# Minibinder substitutions against a DUF7344 domain-containing protein

The target is a DUF7344 domain-containing protein from unclassified Halobacteriales.

Target sequence: MSAKSSTDNATQPAETIRIPKDDAFHILQTKRRRAVIRYILARDDRDKFRMRDMVEEIAAWEYDTTIAELTSQERQRVYIALYQNHLPKLDEHDIVEYNRARGFVRPLPPIALFAPYVEEGLDVGVDLTHDSEAGQDSSRVESLFGRLFG

Starting minibinder sequence: SPFEKLSTEQLEEIAEGLLEIRKIHKEKYGPNEELDAVIYEILFILIYRAEDTGDEEAMAKYLGYYEKLQQ

The two are predicted to dock like this:
């Protein structure tokens, strides 16, 4: 388990969930990492995920195909990237708990902060869906991002 | 898959042998997609067996096989 930030002194009556802005940007810049977060957030009926199941759905999305049509090479490419890079990165920032040896992923509370930024239609970590006041959209988005990631 | 009936030791021997053949074949004749597909199928089984048992040492070996497939 390991490089999790656990410097919280549990003396607080309420939890403060924060991630530094540079870390949030880094996490959000990769399509595949966004797809992982999106996969987990879409499935609120469980709190533990098998990595191999995530690989199937993410690979089908990435290669624009069905799970039945995926090749072993396509599966392995996504598996290795998640195993070596993306899941360890999310674990390092306390977004998930990743049991690497056994291939299980458990979401942690900070993952919820990413929900506005991981929709499939978005290219960047900016919330493009909002109520309609055109003149303030950029300022609201910047303000929201600053509050969620600081 | 006929490979799923084989022991992990047998699959490792086959994968290592096929990786060696692949290296020689690619140098002389270029890549062979059917050979690669067979190796990926074996690797897929090996990786999932290592995951099922939590065998990180085996997993590291199989990541090494995967790296050879990228060359």
């Amino acid at each position: 388990m390991s490089a999790k930030s656990s410097t919280d002194n549990a003396t607080q009556p309420a939890e403060t969930i924060r991630i530094p802005k540079d870390d949030a940007f880094h996490i959000l810049q990769t399509k595949r990492r966004r797809a992982v977060i999106r996969y987990i957030l879409a499935r609120d009926d469980r709190d533990k995920f098998r990595m191999r199941d995530m690989v199937e759905e993410i690979a089908a999305w990435e290669y624009d195909t069905t799970i039945a049509e995926l090749t072993s090479q396509e599966r392995q490419r996504v598996y290795i990237a998640l195993y070596q890079n993306h899941l360890p990165k999310l674990d390092e920032h306390d977004i998930v708990e990743y049991n690497r040896a056994r291939g299980f992923v458990r979401p942690l509370p900070p993952i919820a902060l990413f929900a506005p930024y991981v929709e499939e239609g978005l290219d960047v970590g900016v919330d493009l869906t909002h109520d309609s006041e055109a003149g303030q959209d950029s300022s609201r988005v910047e303000s929201l991002f600053g509050r969620l990631f600081g | 898959s006929p490979f799923e009936k084989l022991s992990t030791e047998q699959l490792e021997e086959i994968a290592e042998g096929l990786l060696e053949i692949r290296k020689i074949h690619k140098e002389k004749y270029g890549p062979n997609e059917e050979l690669d597909a067979v190796i990926y199928e074996i690797l897929f089984i090996l990786i999932y067996r290592a995951e099922d048992t939590g065998d990180e040492e085996a997993m590291a070996k199989y990541l090494g096989y995967y790296e050879k497939l990228q060359q």

All structures and binding effects described here are computed predictions, not experimental measurements.

## Step 1: Y66I

Replacing Tyr66 in the binder's third helix with isoleucine is expected to reduce affinity sharply. The tyrosine rests against Gln76 and Ile80 of the target, whereas the variant cannot be placed on the target with confidence. A shorter, branched side chain may be unable to cover the same surface as a flat ring, although no reliable pose is available to confirm this. Tyr66 is retained.

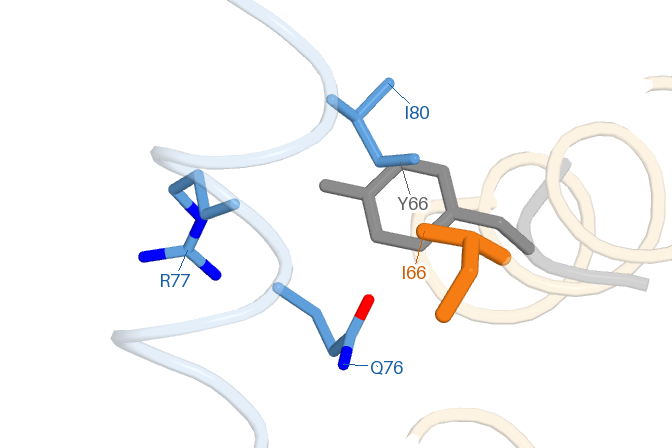
Y66I is overlaid on the parent's pose near Gln76, Arg77 and Ile80, with the old side chain gray, the new one orange and target residues blue. Only one of the repeated predictions is pictured each time, with dashes for its possible hydrogen bonds; the text goes by what most predictions agree on, which may be fewer bonds.

## Step 2: L43N

L43N, in the binder's second helix, is predicted to be very helpful. Leu43 only grazes the target's Gln76, but asparagine forms a hydrogen bond with it. Binder residues Ile47 and Glu51 also gain packing against the target's Gln76 and Tyr79, respectively. An amide can both donate and accept hydrogen bonds, which probably makes it a better partner for glutamine than a hydrocarbon side chain. This variant becomes the parent sequence.

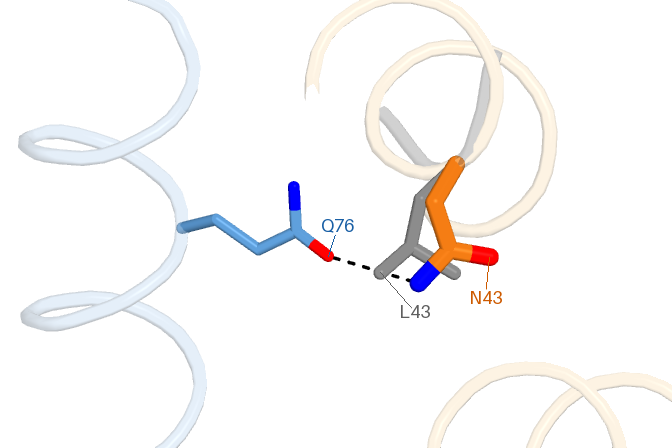
L43N is shown beside the target's Gln76.

## Step 3: E51S

A large reduction in affinity is expected from E51S, also in the second helix. Glu51 forms a salt bridge with the target's Arg52, hydrogen-bonds to its Tyr79, and packs against Tyr79 and Gly103. Serine preserves only the hydrogen bond.

Nearby, binder Asp52 loses its backbone hydrogen bond to target Arg102, and binder Tyr40 loses contact with target Ser72. New hydrogen bonds, from binder Tyr48 to target Glu56 and from binder Glu56 to the backbone of target Ala101, do not compensate. The charge and reach of glutamate both seem to matter, and Glu51 stays.

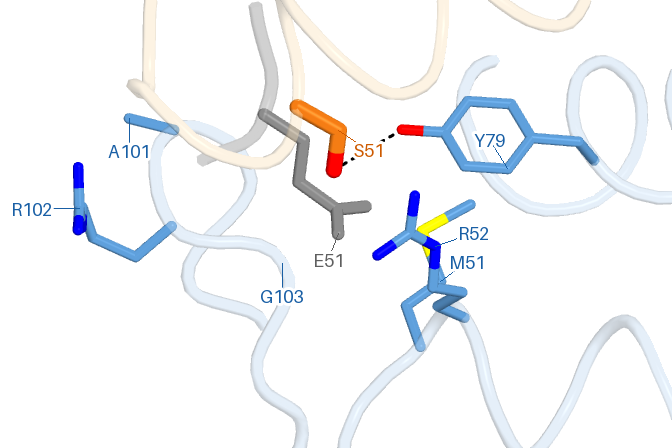
E51S is shown with target residues including Arg52, Tyr79 and Gly103.

## Step 4: Y40D

Aspartate in place of Tyr40, earlier in the second helix, is predicted to be very harmful. The tyrosine lies against the target's Ser72 and Gln73, while its backbone hydrogen-bonds to Gln76. Aspartate still touches Gln73 and makes a hydrogen bond to Gln76, but gives up Ser72, which binder Phe44 now contacts. A small charged group appears to be a poor substitute for the broad ring on this polar but uncharged patch. The change is discarded.

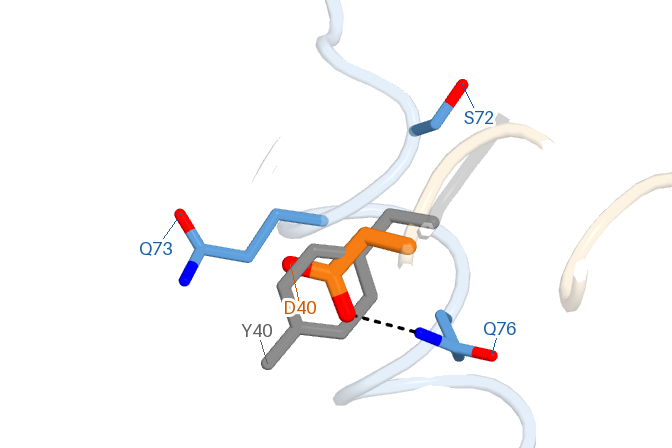
Y40D is shown with the target's Ser72, Gln73 and Gln76.

## Step 5: F44W

Enlarging the binder's Phe44 to tryptophan is expected to enhance affinity. In the parent sequence, this second-helix residue packs against the target's Arg75, and the indole extends that contact to Gln76 and Tyr79. Binder Tyr48 adjusts as well, leaving target Tyr79 and exchanging its backbone hydrogen bond to target Arg52 for one through its side chain. The wider ring system probably covers this face of the target helix more fully. Trp44 is carried forward.

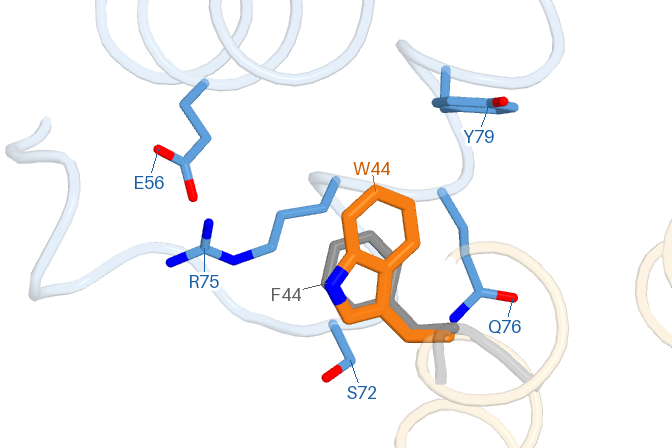
F44W is shown with target residues including Arg75, Gln76 and Tyr79.

## Step 6: E41A

Trimming Glu41 in the second helix to alanine is predicted to be harmless, though it brings no gain. Both side chains merely brush the target's Ser72, suggesting that the carboxylate contributes little at this edge of the interface. The parent sequence is unchanged.

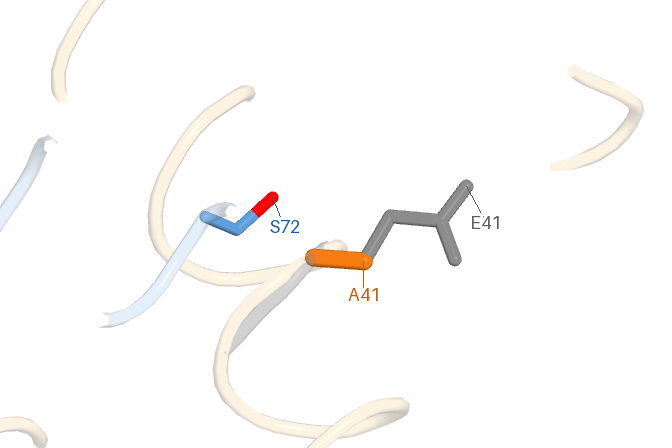
E41A is shown near the target's Ser72.

## Step 7: W44Y

W44Y is expected to reduce affinity substantially. Tyrosine keeps the contacts with the target's Arg75 and Gln76 but lacks the one that tryptophan makes with Tyr79. Binder Tyr48 reverts to its earlier arrangement, packing against target Tyr79 and bonding to target Arg52 through its backbone. Together with the phenylalanine comparison, this suggests that aromatic character alone is insufficient and that the size of the indole matters. Trp44 remains.

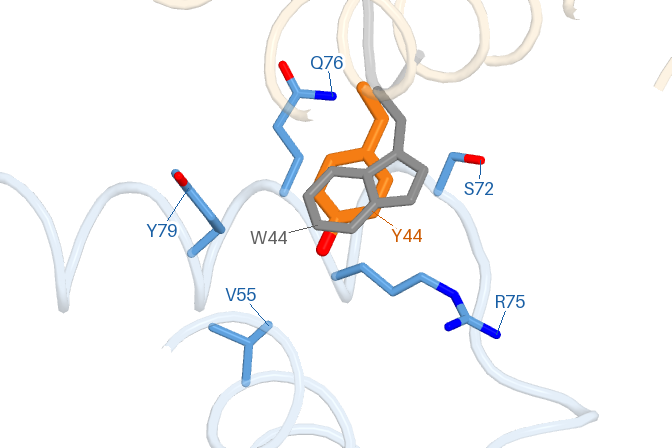
W44Y is shown with target residues including Arg75, Gln76 and Tyr79.

## Step 8: E56D

Shortening Glu56 in the binder's third helix to aspartate is predicted to be harmful. In the current model, glutamate packs against Ala101 in a target loop and hydrogen-bonds to its backbone. Aspartate keeps the packing but loses the bond. That loss need not be the cause, since the shorter side chain also holds its charge closer to the binder's backbone and is generally less favorable in a helix. Glu56 is kept.

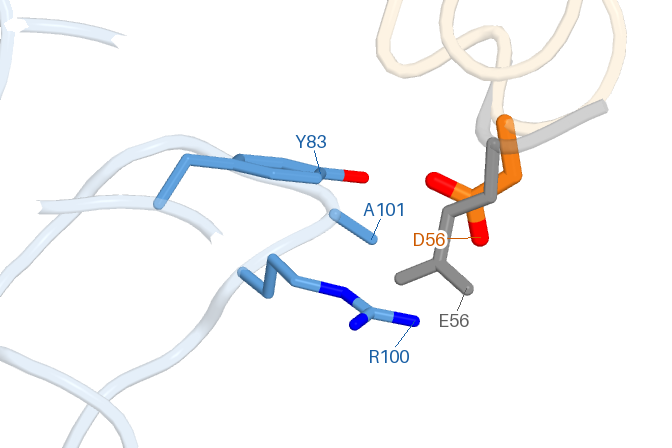
E56D is shown with the target's Tyr83, Arg100 and Ala101.

## Step 9: Y48L

Leucine at position 48 of the second helix is expected to enhance affinity. Tyr48 packs against the target's Arg52 and hydrogen-bonds to it through the side chain. Leu48 maintains the packing, with the hydrogen bond now coming from its backbone. A compact, helix-favoring residue may fit more easily against the arginine's aliphatic portion, although the contacts alone do not establish the reason. Y48L joins L43N and F44W in the parent sequence.

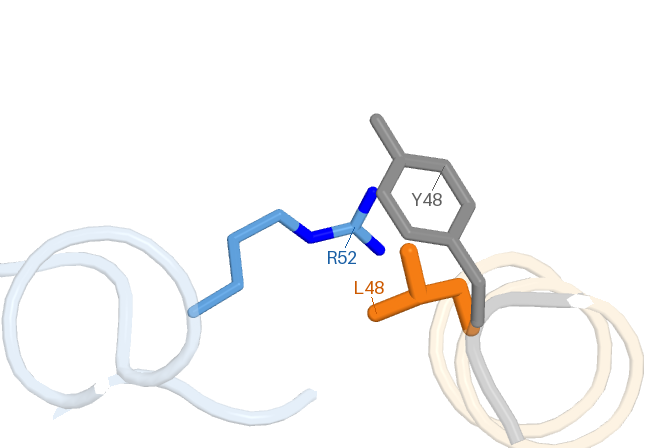
Y48L is shown beside the target's Arg52.

## Step 10: E41Y

E41Y is predicted to leave affinity essentially unchanged. Despite its bulk, tyrosine makes only the same marginal contact with the target's Ser72 as glutamate does. The position seems to offer little target surface for a ring to cover, and the change is not adopted.

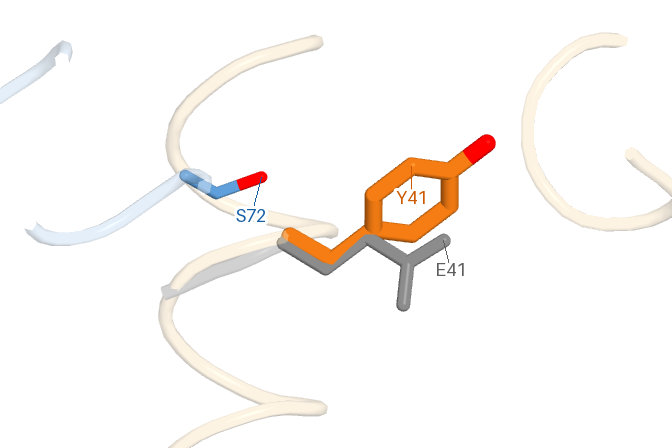
E41Y is shown near the target's Ser72.

## Step 11: Y40L

Exchanging Tyr40 for leucine is expected to reduce affinity greatly. In this parent sequence, the tyrosine packs against the target's Ser72 and Gln73 and also hydrogen-bonds to Gln73. Leucine retains the Gln73 packing and the backbone hydrogen bond to target Gln76, but loses the Ser72 contact and the bond to Gln73. Binder Tyr66 also separates from target Arg77.

Neither leucine nor aspartate reproduces the tyrosine's contacts, which points to a need for its long ring, its hydroxyl, or both. Tyr40 stays.

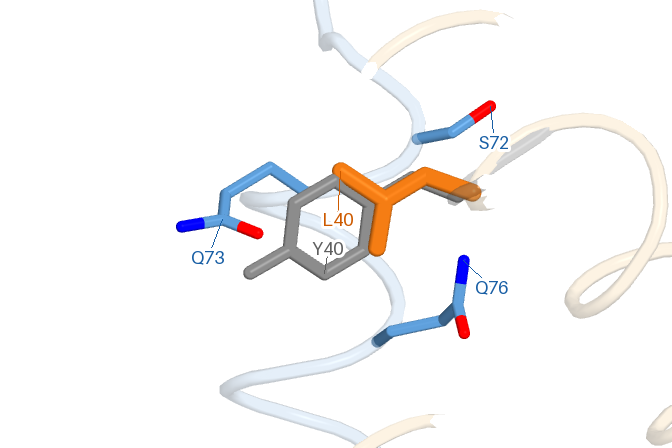
Y40L is shown with the target's Ser72, Gln73 and Gln76.

## Step 12: E56S

Serine in place of the binder's Glu56 is predicted to be harmless, without being helpful. Glutamate now packs against the target's Ala101 without a hydrogen bond, and serine scarcely reaches that residue. Close contact with Ala101 therefore appears dispensable, so the lost bond is an unconvincing explanation for the earlier aspartate result. That penalty may be specific to aspartate. The parent sequence keeps Glu56.

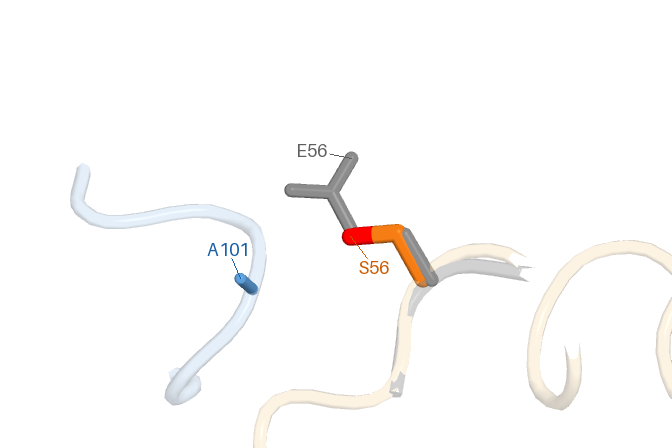
E56S is shown near the target's Ala101.

## Step 13: Y66F

No appreciable change in affinity is expected from Y66F. Phenylalanine packs against the target's Gln76, Arg77 and Ile80, just as tyrosine does in the parent sequence. Set beside the isoleucine result, this suggests that the aromatic ring is the useful feature and the hydroxyl is optional. With no gain predicted, Tyr66 is retained.

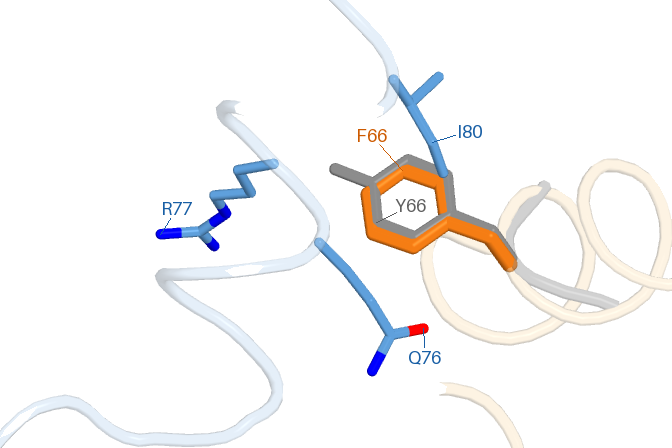
Y66F is shown with the target's Gln76, Arg77 and Ile80.

## Step 14: Q10E

Q10E, in the binder's first helix, is predicted to be harmless. Neither glutamine nor glutamate makes a persistent contact with the target, so the added negative charge presumably has no partner to attract or repel. It offers no advantage and is not carried forward.

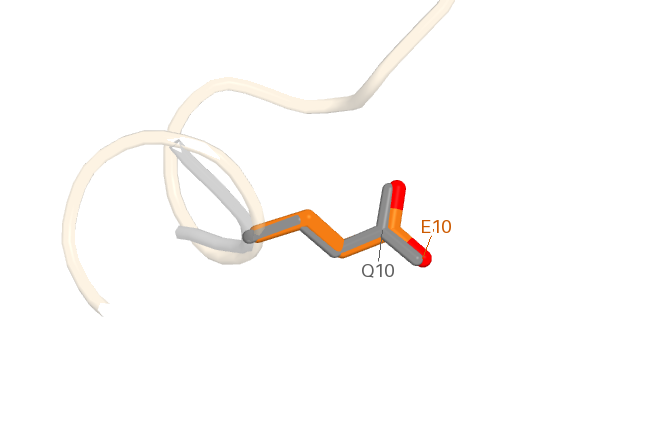
Q10E is shown with no target residue near enough to be drawn.

## Step 15: E51L

Substituting leucine for Glu51 is expected to reduce affinity. The salt bridge to the target's Arg52, the hydrogen bond to Tyr79, and the packing on Tyr79 and Gly103 all disappear. Leucine instead leans on target Arg102, to which binder Thr53 gains a backbone hydrogen bond, while binder Leu63 loses contact with target Gln84. The new loop contacts may explain why the predicted penalty is milder than with serine, but they do not appear to replace the charge pair. Glu51 is kept.

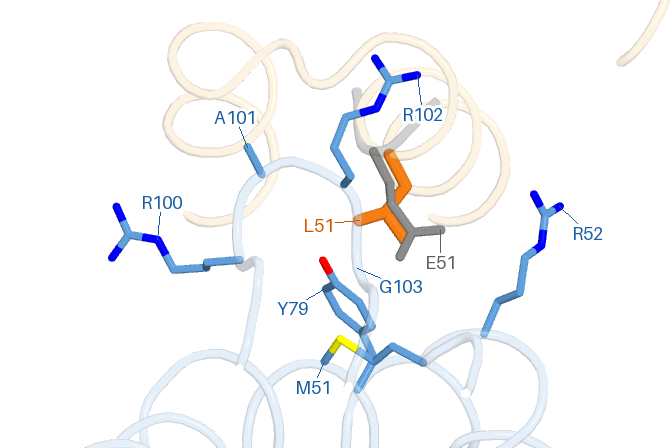
E51L is shown with target residues including Arg52, Tyr79, Arg102 and Gly103.

## Step 16: E51K

Reversing the charge with E51K is predicted to be very harmful. Lysine still packs against the target's Tyr79, but loses the hydrogen bond to it, the Gly103 contact and the salt bridge to Arg52. The neighboring binder residue, Asp52, loses its own salt bridge to that arginine as well. A positive charge probably repels the arginine and disrupts its pairing with the binder's acidic residues. The change is rejected.

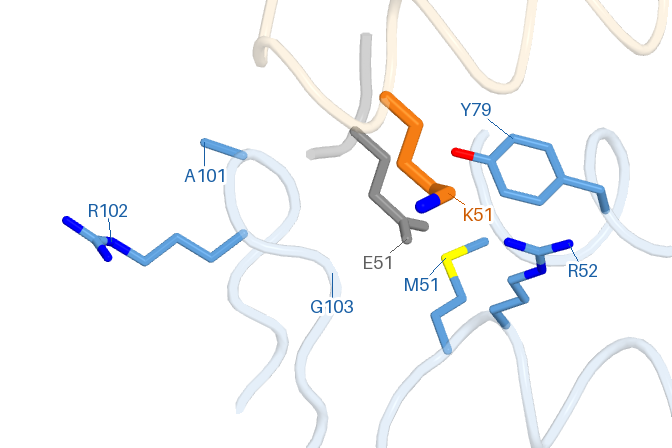
E51K is shown with target residues including Arg52, Tyr79 and Gly103.

## Step 17: L63F

In the third helix, L63F is expected to have little effect on affinity. Leu63 sits against the target's Ile80, Tyr83 and Gln84. Phenylalanine preserves these contacts and adds target Tyr79, and binder Glu56 gains a hydrogen bond to target Tyr83. The contacts do not explain why these additions bring no predicted benefit, though leucine may already cover this largely hydrophobic patch adequately. Leu63 remains.

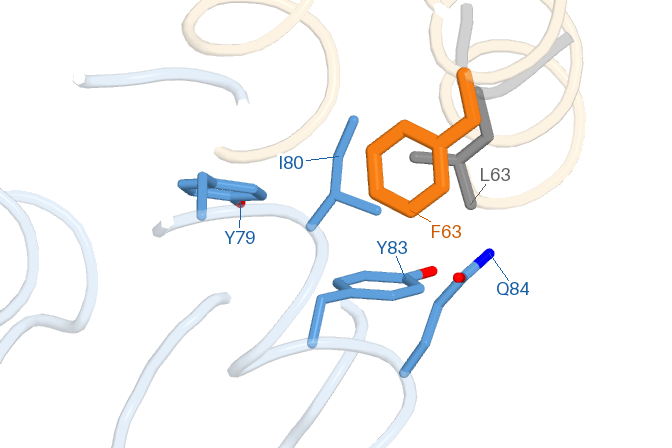
L63F is shown with the target's Tyr79, Ile80, Tyr83 and Gln84.

## Step 18: E41Q

Neutralizing Glu41 to glutamine is predicted to be neither helpful nor harmful. Like glutamate, it only skims the target's Ser72. Alanine, tyrosine and glutamine all behave alike here, consistent with a peripheral position that is insensitive to size and charge. The parent sequence stands.

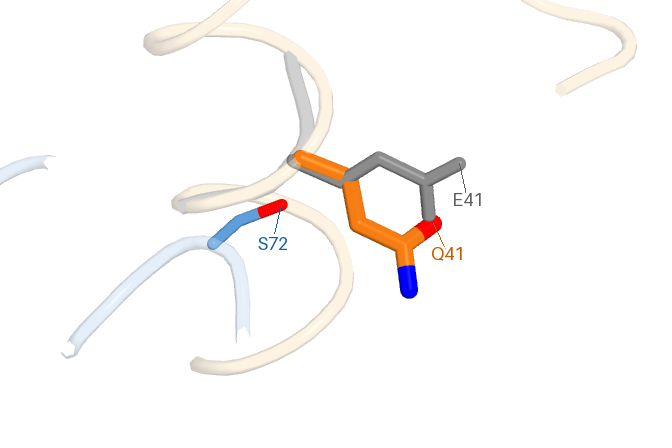
E41Q is shown near the target's Ser72.

## The final design and what the predictions favor

The best design combines L43N, F44W and Y48L. Its interface is modelled with confidence, and its affinity is expected to be greatly enhanced over that of the starting design.

Final minibinder sequence: SPFEKLSTEQLEEIAEGLLEIRKIHKEKYGPNEELDAVIYEINWILILRAEDTGDEEAMAKYLGYYEKLQQ

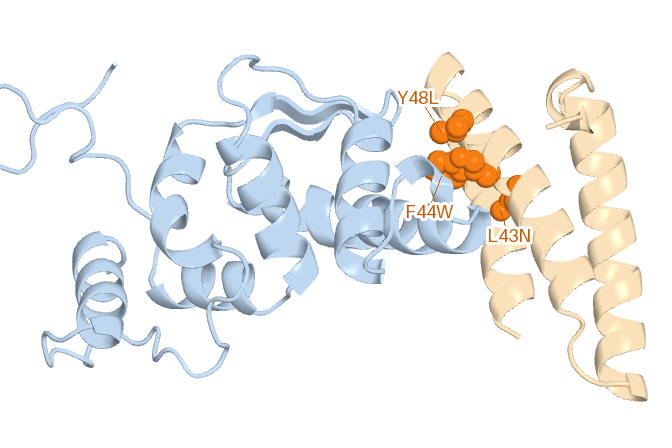
The final complex is shown with the target pale blue, the binder pale orange, and the side chains that differ from the start as orange spheres.

The predictions favor a binder whose second and third helices cover the target's helical surface from Ser72 to Gln84 and pair acidic residues with its Arg52. On the second helix, they favor tyrosine at position 40 against the target's Ser72 and Gln73, asparagine at 43 to hydrogen-bond with Gln76, and tryptophan at 44 to span Arg75, Gln76 and Tyr79. Leucine is preferred to tyrosine at 48, beside the target's Arg52, and glutamate is preferred at 51, where it links that arginine with Tyr79.

On the third helix, position 66 favors an aromatic ring, either tyrosine or phenylalanine, over the target's Gln76, Arg77 and Ile80. Position 63 accepts leucine or phenylalanine against Ile80, Tyr83 and Gln84. Binder residues Ile47, Asp52 and Met59 also contribute contacts, but their preferences are untested.

The changes to avoid, according to these predictions, are aspartate or leucine at binder position 40, smaller rings at 44, loss or reversal of the negative charge at 51, aspartate at 56 and isoleucine at 66. Binder positions 10 and 41 tolerate the substitutions tried but offer no predicted gain.